# A nanobody against the ATP synthase epsilon chain

Target, the ATP synthase epsilon chain from Alphaproteobacteria: MAETESIFVKILTPEKPFLVKEVSSVEVPAQNGPYLVLPRRAPAMKLLKQGVIVLTEEGKTERYLTTDGVIKIRDNGCTILVKEALNVEDVNLDEIKKRLAVFEEKENRGEPLEAPEIKKKAFLQAAVGYFEKRTVP

Starting nanobody, numbered sequentially along the chain: QVQLVESGGGLVQPRGSLRLSCAASGFTFSEAMMSWYRQAPGKEREMVSTIFIKSGRTNYSDSVKGRFTISRDNAKNTVYLHMNSLKPEDTAVYYCNAEILDGDPWGQGTQVTVSS

Predicted starting complex, target first:
Amino acid sequence: MAETESIFVKILTPEKPFLVKEVSSVEVPAQNGPYLVLPRRAPAMKLLKQGVIVLTEEGKTERYLTTDGVIKIRDNGCTILVKEALNVEDVNLDEIKKRLAVFEEKENRGEPLEAPEIKKKAFLQAAVGYFEKRTVP
Amino acid sequence: QVQLVESGGGLVQPRGSLRLSCAASGFTFSEAMMSWYRQAPGKEREMVSTIFIKSGRTNYSDSVKGRFTISRDNAKNTVYLHMNSLKPEDTAVYYCNAEILDGDPWGQGTQVTVSS
């Protein structure tokens, strides 16, 4: 018989801790492609690109869109460090669109966006895209 | 303030038993993963046992499986390590660790000495 094992995942952002959770597996968008973290993995550190982190617990999945970042893997869990994260299935679309409007108004005034603003705008646009894609009949 | 306070260490004969306690405060106990680690002189700190407080699911290192049992008392915010069939190789400082949303604090450690 197979024993059910778990790992402890933490997702942290500079503004606030985002999530801690016991899960069966974590799939992350590593630079070389999707990487699956399972229990009892050897210690490692990997760079992540912007993409979706998939948490799986008891056959259920949760999906989180994150910026680029890093994952630190230990045998009992992992810590994911990113600048921003959101649950793609529980996004407040109105709030995301309000945040996007700030950048659009600046552009409409002819003011160029700084590099961090460009990245944040792209991340928010990806979030809208994920939400609208999931609601298409 | 986050605190982890270990107790229960001591001197014990081979094949004896001890129970270690780790009292936790200052964080949401139900959301933590709690662990016991140990460090023998000249060796690196190693994981002994882990418990996910919410689910109660446990993990053990191969060296202690079948001899040690980790448990929790949610009412007292405390984890225990029940150590049976102790061997001289189990001699070490035992540390309590918590993995929580905002950090991964450590206790100060409690000495376990198994003399032959």

All structures and binding outcomes here were predicted by computer, not measured.

## Threonine 50 to glutamine and isoleucine 100 to threonine

These substitutions, in CDR2 and CDR3 respectively, strengthened predicted binding. Thr50 had only grazed the target's Asn76, whereas the longer Gln50 hydrogen-bonded to it and to the backbone of Asp75. The binder's Tyr37 and Met47 also engaged Asp75, although a few contacts elsewhere lapsed. Position 100 kept its backbone hydrogen bond to the target's Lys10. The new bonds suggested a role for glutamine, but neither substitution was tested alone. The mutant became the working design.

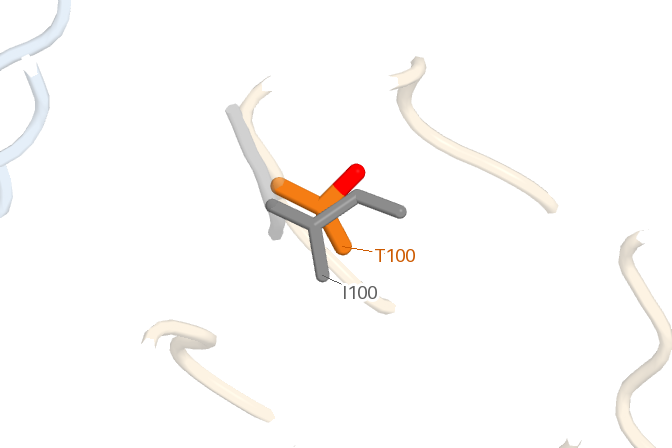
Isoleucine 100 to threonine, with no target residue near enough to draw; close-ups show old side chains in gray, new ones in orange and target residues in blue. Only one of the repeated predictions is pictured each time, with dashes for its possible hydrogen bonds; only those that persist from model to model count as bonds in the text.

## Methionine 33 to tyrosine and leucine 101 to tyrosine

This mutant was predicted to engage the target far less strongly than the working design, and was dropped. Met33 in CDR1 had rested on the target's Phe8, and Leu101 in CDR3 on Pro17 and Val20. Either bulky ring may have crowded its site, but no reliable complex emerged to show how.

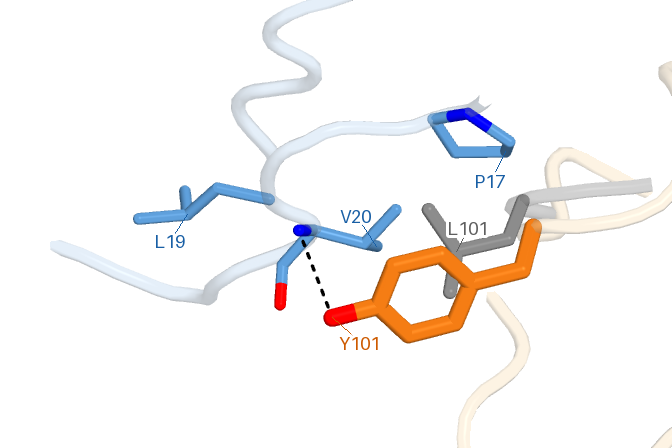
Leucine 101 to tyrosine, with the target's Pro17, Leu19 and Val20.

## Asparagine 59 to glutamine

In simulations, this CDR2 mutant was predicted to bind about as favorably as the working design. Asn59 had brushed the target's Glu5, Ser6 and Asn76. Longer by a methylene, Gln59 packed against Glu5 and hydrogen-bonded to the Ser6 backbone. These contacts brought no clear benefit, and the working design kept asparagine.

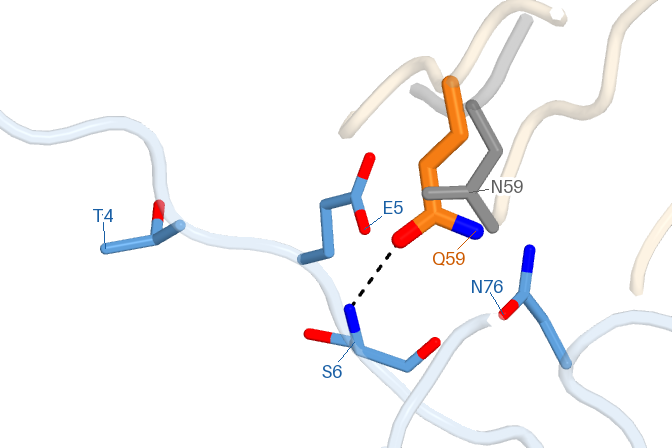
Asparagine 59 to glutamine, with the target's Thr4, Glu5, Ser6 and Asn76.

## Methionine 33 to leucine and aspartate 104 to asparagine

The mutant's predicted grip was looser than before. Leu33 still lay against the target's Phe8, but neutral Asn104 in CDR3 gave up the aspartate's salt bridge to Lys10 and only skimmed that residue and Arg74. Losing the charge was a plausible cause, though leucine's branched shape could also have mattered. Neither substitution was kept.

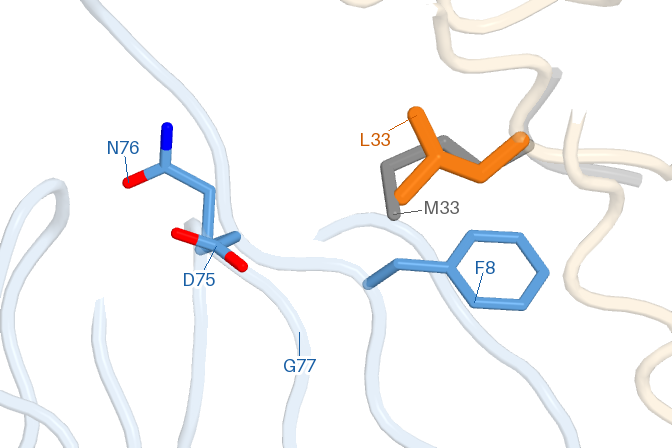
Methionine 33 to leucine, with the target's Phe8, Asp75, Asn76 and Gly77.

## Serine 55 to tyrosine and leucine 101 to aspartate

The consequence of this pair was greatly weakened predicted binding, with no dependable placement on the target. Ser55 in CDR2 had hydrogen-bonded to the target's Glu22, and Leu101 had covered Pro17 and Val20. A large ring at the first site or a charge beside the nonpolar second could have been responsible. Both were discarded.

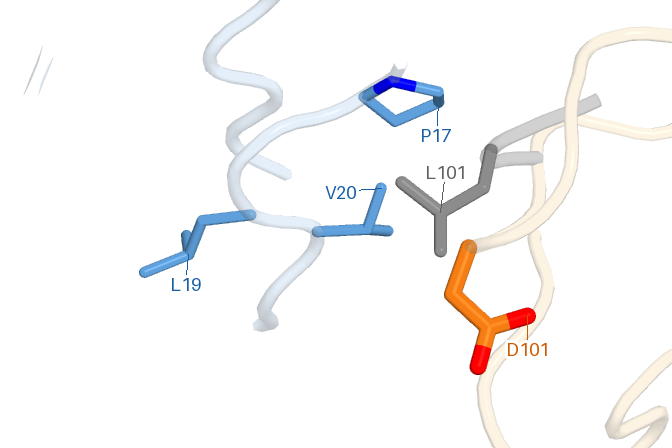
Leucine 101 to aspartate, with the target's Pro17, Leu19 and Val20.

## Glutamate 99 to glutamine

This CDR3 mutant was predicted to engage the target more strongly than the working design, and replaced it. Both side chains packed against the target's Phe8, so contacts did not explain the gain. Glutamate's salt bridges to the target's Lys10 and Arg74, present at the start, were already absent from the working design. A neutral amide may have been less costly to withdraw from water beside the aromatic ring.

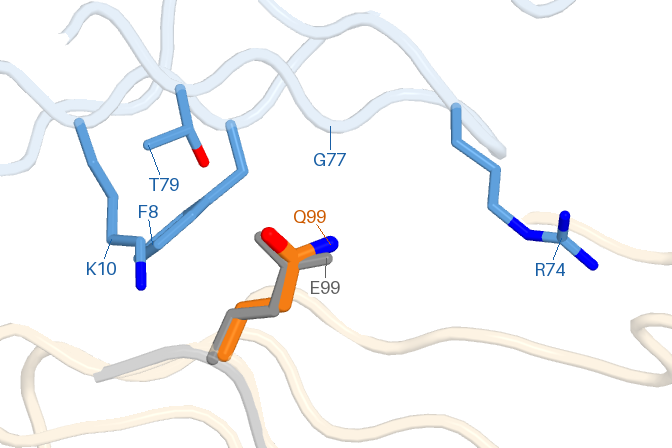
Glutamate 99 to glutamine, with the target's Phe8, Lys10, Arg74, Gly77 and Thr79.

## Arginine 57 to tyrosine

This CDR2 mutant was predicted to bind less favorably than the working design and was set aside. Arg57 had hydrogen-bonded to the target's Ser6 and formed salt bridges with Glu22 and Glu58. Tyrosine instead lay along Thr4, Glu5 and Ser6. Such packing apparently could not replace a positive charge among acidic neighbors.

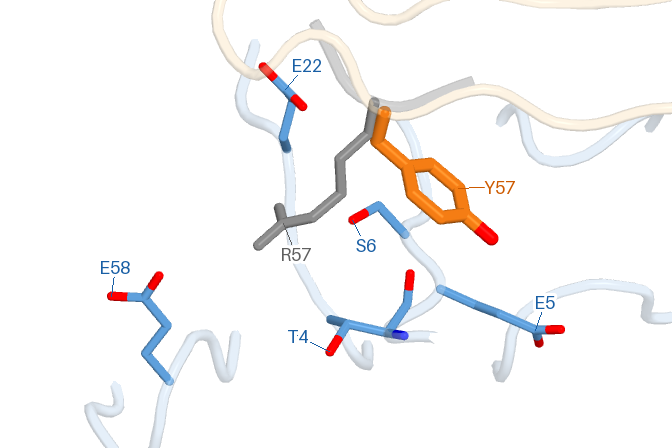
Arginine 57 to tyrosine, with the target's Thr4, Glu5, Ser6, Glu22 and Glu58.

## Asparagine 59 to glycine and glycine 103 to lysine

The predicted grip was about as tight as before. Asn59 and Gly103, the latter in CDR3, had both been marginal to the interface. Gly59 merely grazed the target's Glu5, and Lys103 found no lasting partner. A salt bridge appeared between the binder's Lys65 and the target's Glu3 without evident benefit. The working design stayed unchanged.

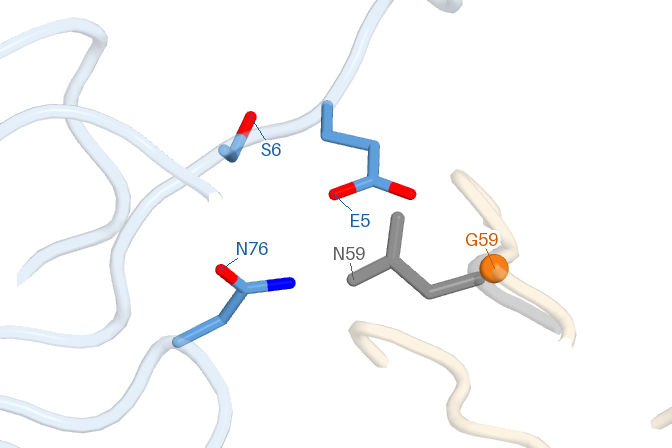
Asparagine 59 to glycine, with the target's Glu5, Ser6 and Asn76.

## Glutamate 31 to leucine and glutamine 50 to threonine

Together these substitutions weakened predicted binding, and neither was retained. In CDR1, Leu31 made only glancing contact with the target's Phe8 and Val20, as glutamate had. The shorter Thr50 lost the hydrogen bonds to Asn76 and the Asp75 backbone. This again pointed to the value of glutamine's reach, although a cost from Leu31 could not be excluded.

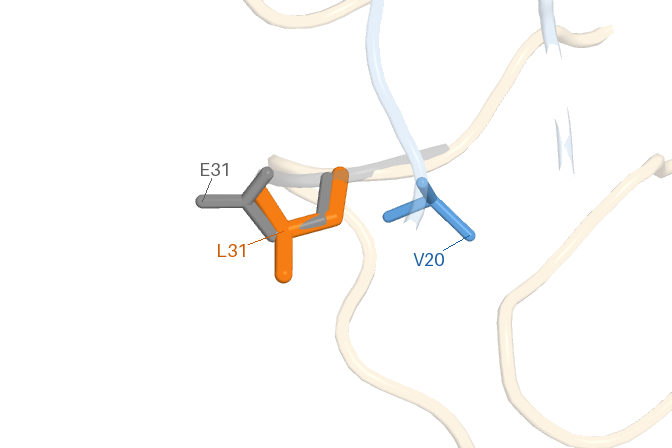
Glutamate 31 to leucine, with the target's Val20.

## Asparagine 59 to glutamine and leucine 101 to alanine

This mutant was predicted to engage the target more strongly than the working design, and both substitutions were carried forward. Gln59 again packed against the target's Glu5 and bonded to the Ser6 backbone. Ala101 kept leucine's contact with Pro17 but relinquished Leu19 and Val20. Since Gln59 alone had made little difference in an earlier background, the smaller residue may have let CDR3 settle more comfortably. Alanine was never tested alone, however, and the two could have cooperated.

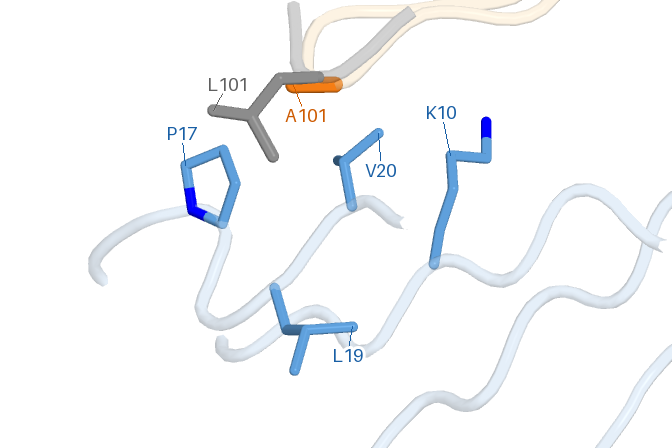
Leucine 101 to alanine, with the target's Lys10, Pro17, Leu19 and Val20.

## Phenylalanine 52 to tyrosine and arginine 57 to tyrosine

In simulations, this CDR2 mutant was predicted to bind far less favorably than the working design; it adopted no convincing orientation and was dropped. Phe52 had packed against the target's Ser6, Ile7, Phe8 and Glu22, while Arg57 had bonded to the Thr4 backbone, Ser6 and Glu22. Tyr57 had already been unfavorable alone. The added hydroxyl at position 52 may have compounded the loss, but its share was unresolved.

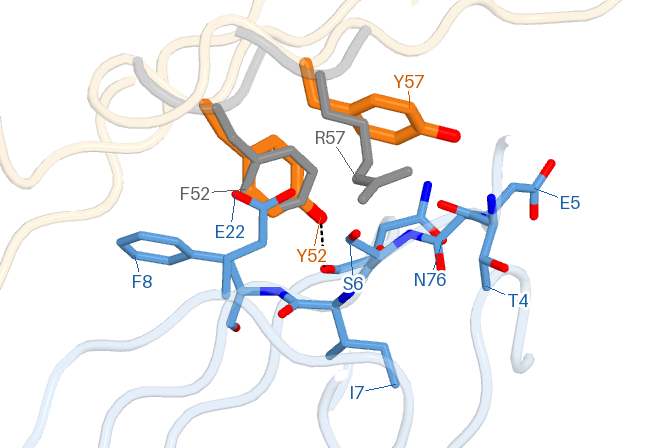
Phenylalanine 52 and arginine 57, each changed to tyrosine, with the target's Thr4, Glu5, Ser6, Ile7, Phe8, Glu22 and Asn76.

## Phenylalanine 52 to isoleucine

The modelled grip was looser than before, so phenylalanine stayed. Isoleucine still touched the target's Phe8 and Glu22 but no longer reached Ser6 or Ile7, and the binder's Gln59 shifted from Glu5 toward Asn76. Hydrophobicity alone seemed insufficient where a broad, flat ring had spanned the patch.

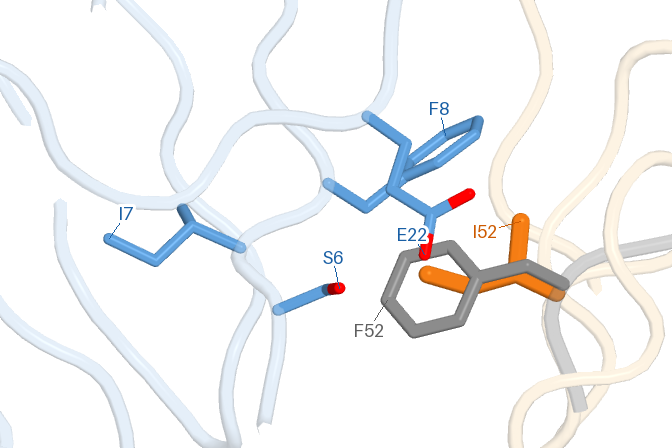
Phenylalanine 52 to isoleucine, with the target's Ser6, Ile7, Phe8 and Glu22.

## Glutamine 99 to glutamate

This reversal weakened predicted binding and was not adopted. Glu99 kept the packing against the target's Phe8 and even added a salt bridge to Arg74. The amide was thus preferred in both backgrounds, perhaps because ion pairing did not repay the cost of stripping water from a carboxylate.

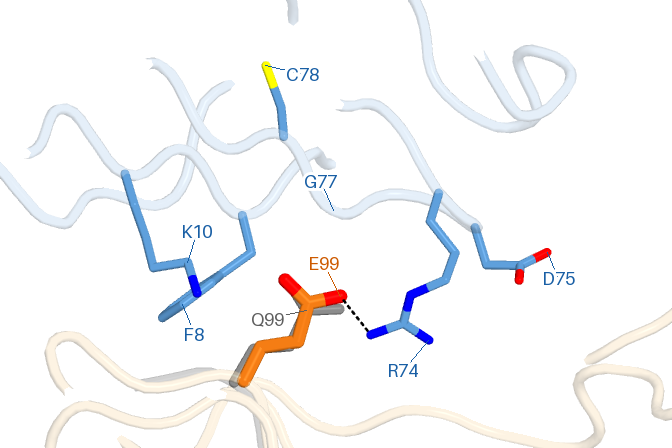
Glutamine 99 to glutamate, with the target's Phe8, Lys10, Arg74, Asp75, Gly77 and Cys78.

## Phenylalanine 52 to valine

The valine mutant was expected to engage the target far less strongly than the working design, and was discarded. Like isoleucine, it retained the target's Phe8 and Glu22 but lost Ser6 and Ile7. New contacts elsewhere, including a salt bridge from the binder's Asp104 to the target's Arg74, did not compensate. The steeper decline was consistent with a smaller side chain leaving more space unfilled.

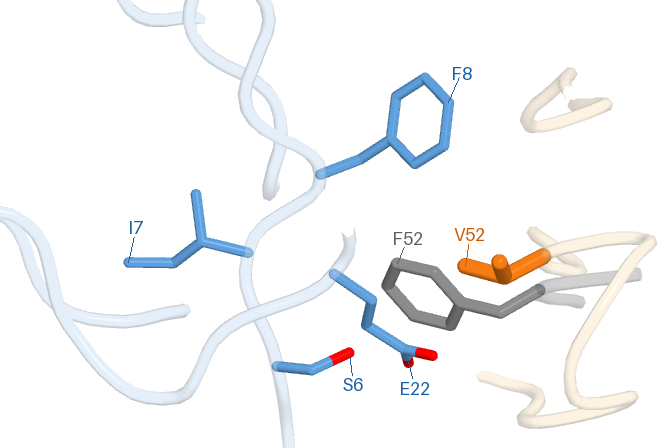
Phenylalanine 52 to valine, with the target's Ser6, Ile7, Phe8 and Glu22.

## Phenylalanine 52 to glycine and aspartate 102 to phenylalanine

This mutant's computed binding was far less favorable than that of the working design, and it was not kept. Gly52 scarcely met the target's Glu22, and the binder's Ser55, Arg57 and Gln59 lost hydrogen bonds to Glu22 or Ser6. In CDR3, Phe102 packed against the target's Pro17, which aspartate had only brushed. Neither this nor new salt bridges to the target's Glu57 made up the deficit. Given the isoleucine and valine mutants, removing the ring at position 52 was the likelier cause.

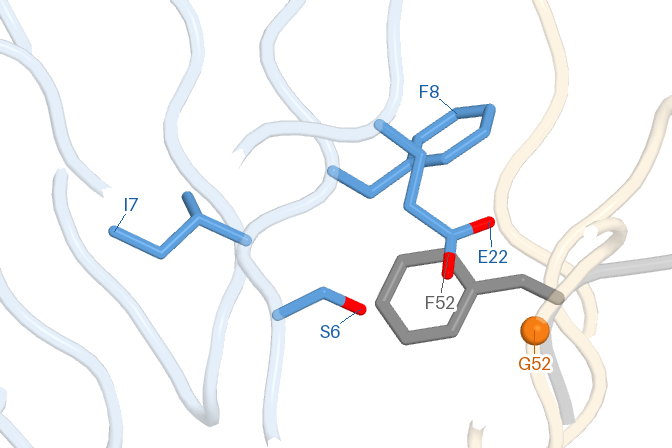
Phenylalanine 52 to glycine, with the target's Ser6, Ile7, Phe8 and Glu22.

## The final design and the target's preferences

The best design carried Gln50, Gln59, Gln99, Thr100 and Ala101. It was predicted to bind far more favorably than the starting nanobody, with a confidently modelled interface.

Final sequence: QVQLVESGGGLVQPRGSLRLSCAASGFTFSEAMMSWYRQAPGKEREMVSQIFIKSGRTQYSDSVKGRFTISRDNAKNTVYLHMNSLKPEDTAVYYCNAQTADGDPWGQGTQVTVSS

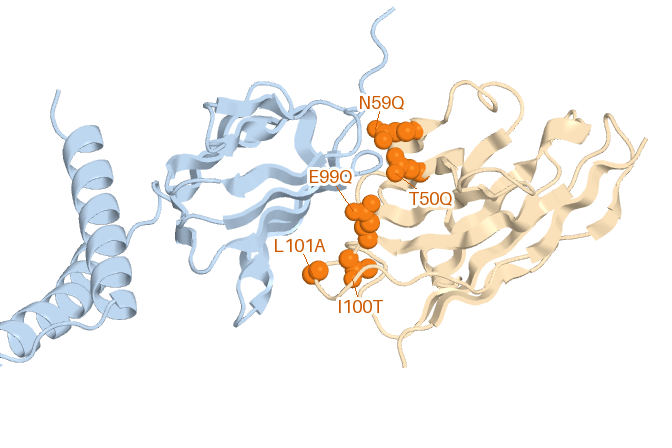
The whole final complex, with the target in pale blue, the binder in pale orange and side chains that differ from the start as orange spheres.

The predictions favored a binder that gathered Met33, Phe52 and Gln99 around the target's Phe8. Single substitutions supported a broad aromatic ring at binder position 52, a neutral amide at 99, and arginine at 57 facing the target's Glu22 and Ser6.

Paired substitutions suggested, less firmly, a long polar side chain at binder position 50 to reach the target's Asp75 and Asn76, a small one at 101 beside Pro17, and an acid at 104 opposite Lys10. Ser55 and the backbone of residue 100 supplied further hydrogen bonds, while position 59 appeared tolerant.

The changes to avoid were shrinking Phe52, replacing Arg57 with tyrosine and restoring the charge at 99. Tyrosine at 33, 52, 55 or 101 and aspartate at 101 were also suspect, though seen only in pairs. An added salt bridge or a wider contact patch did not by itself ensure stronger predicted binding.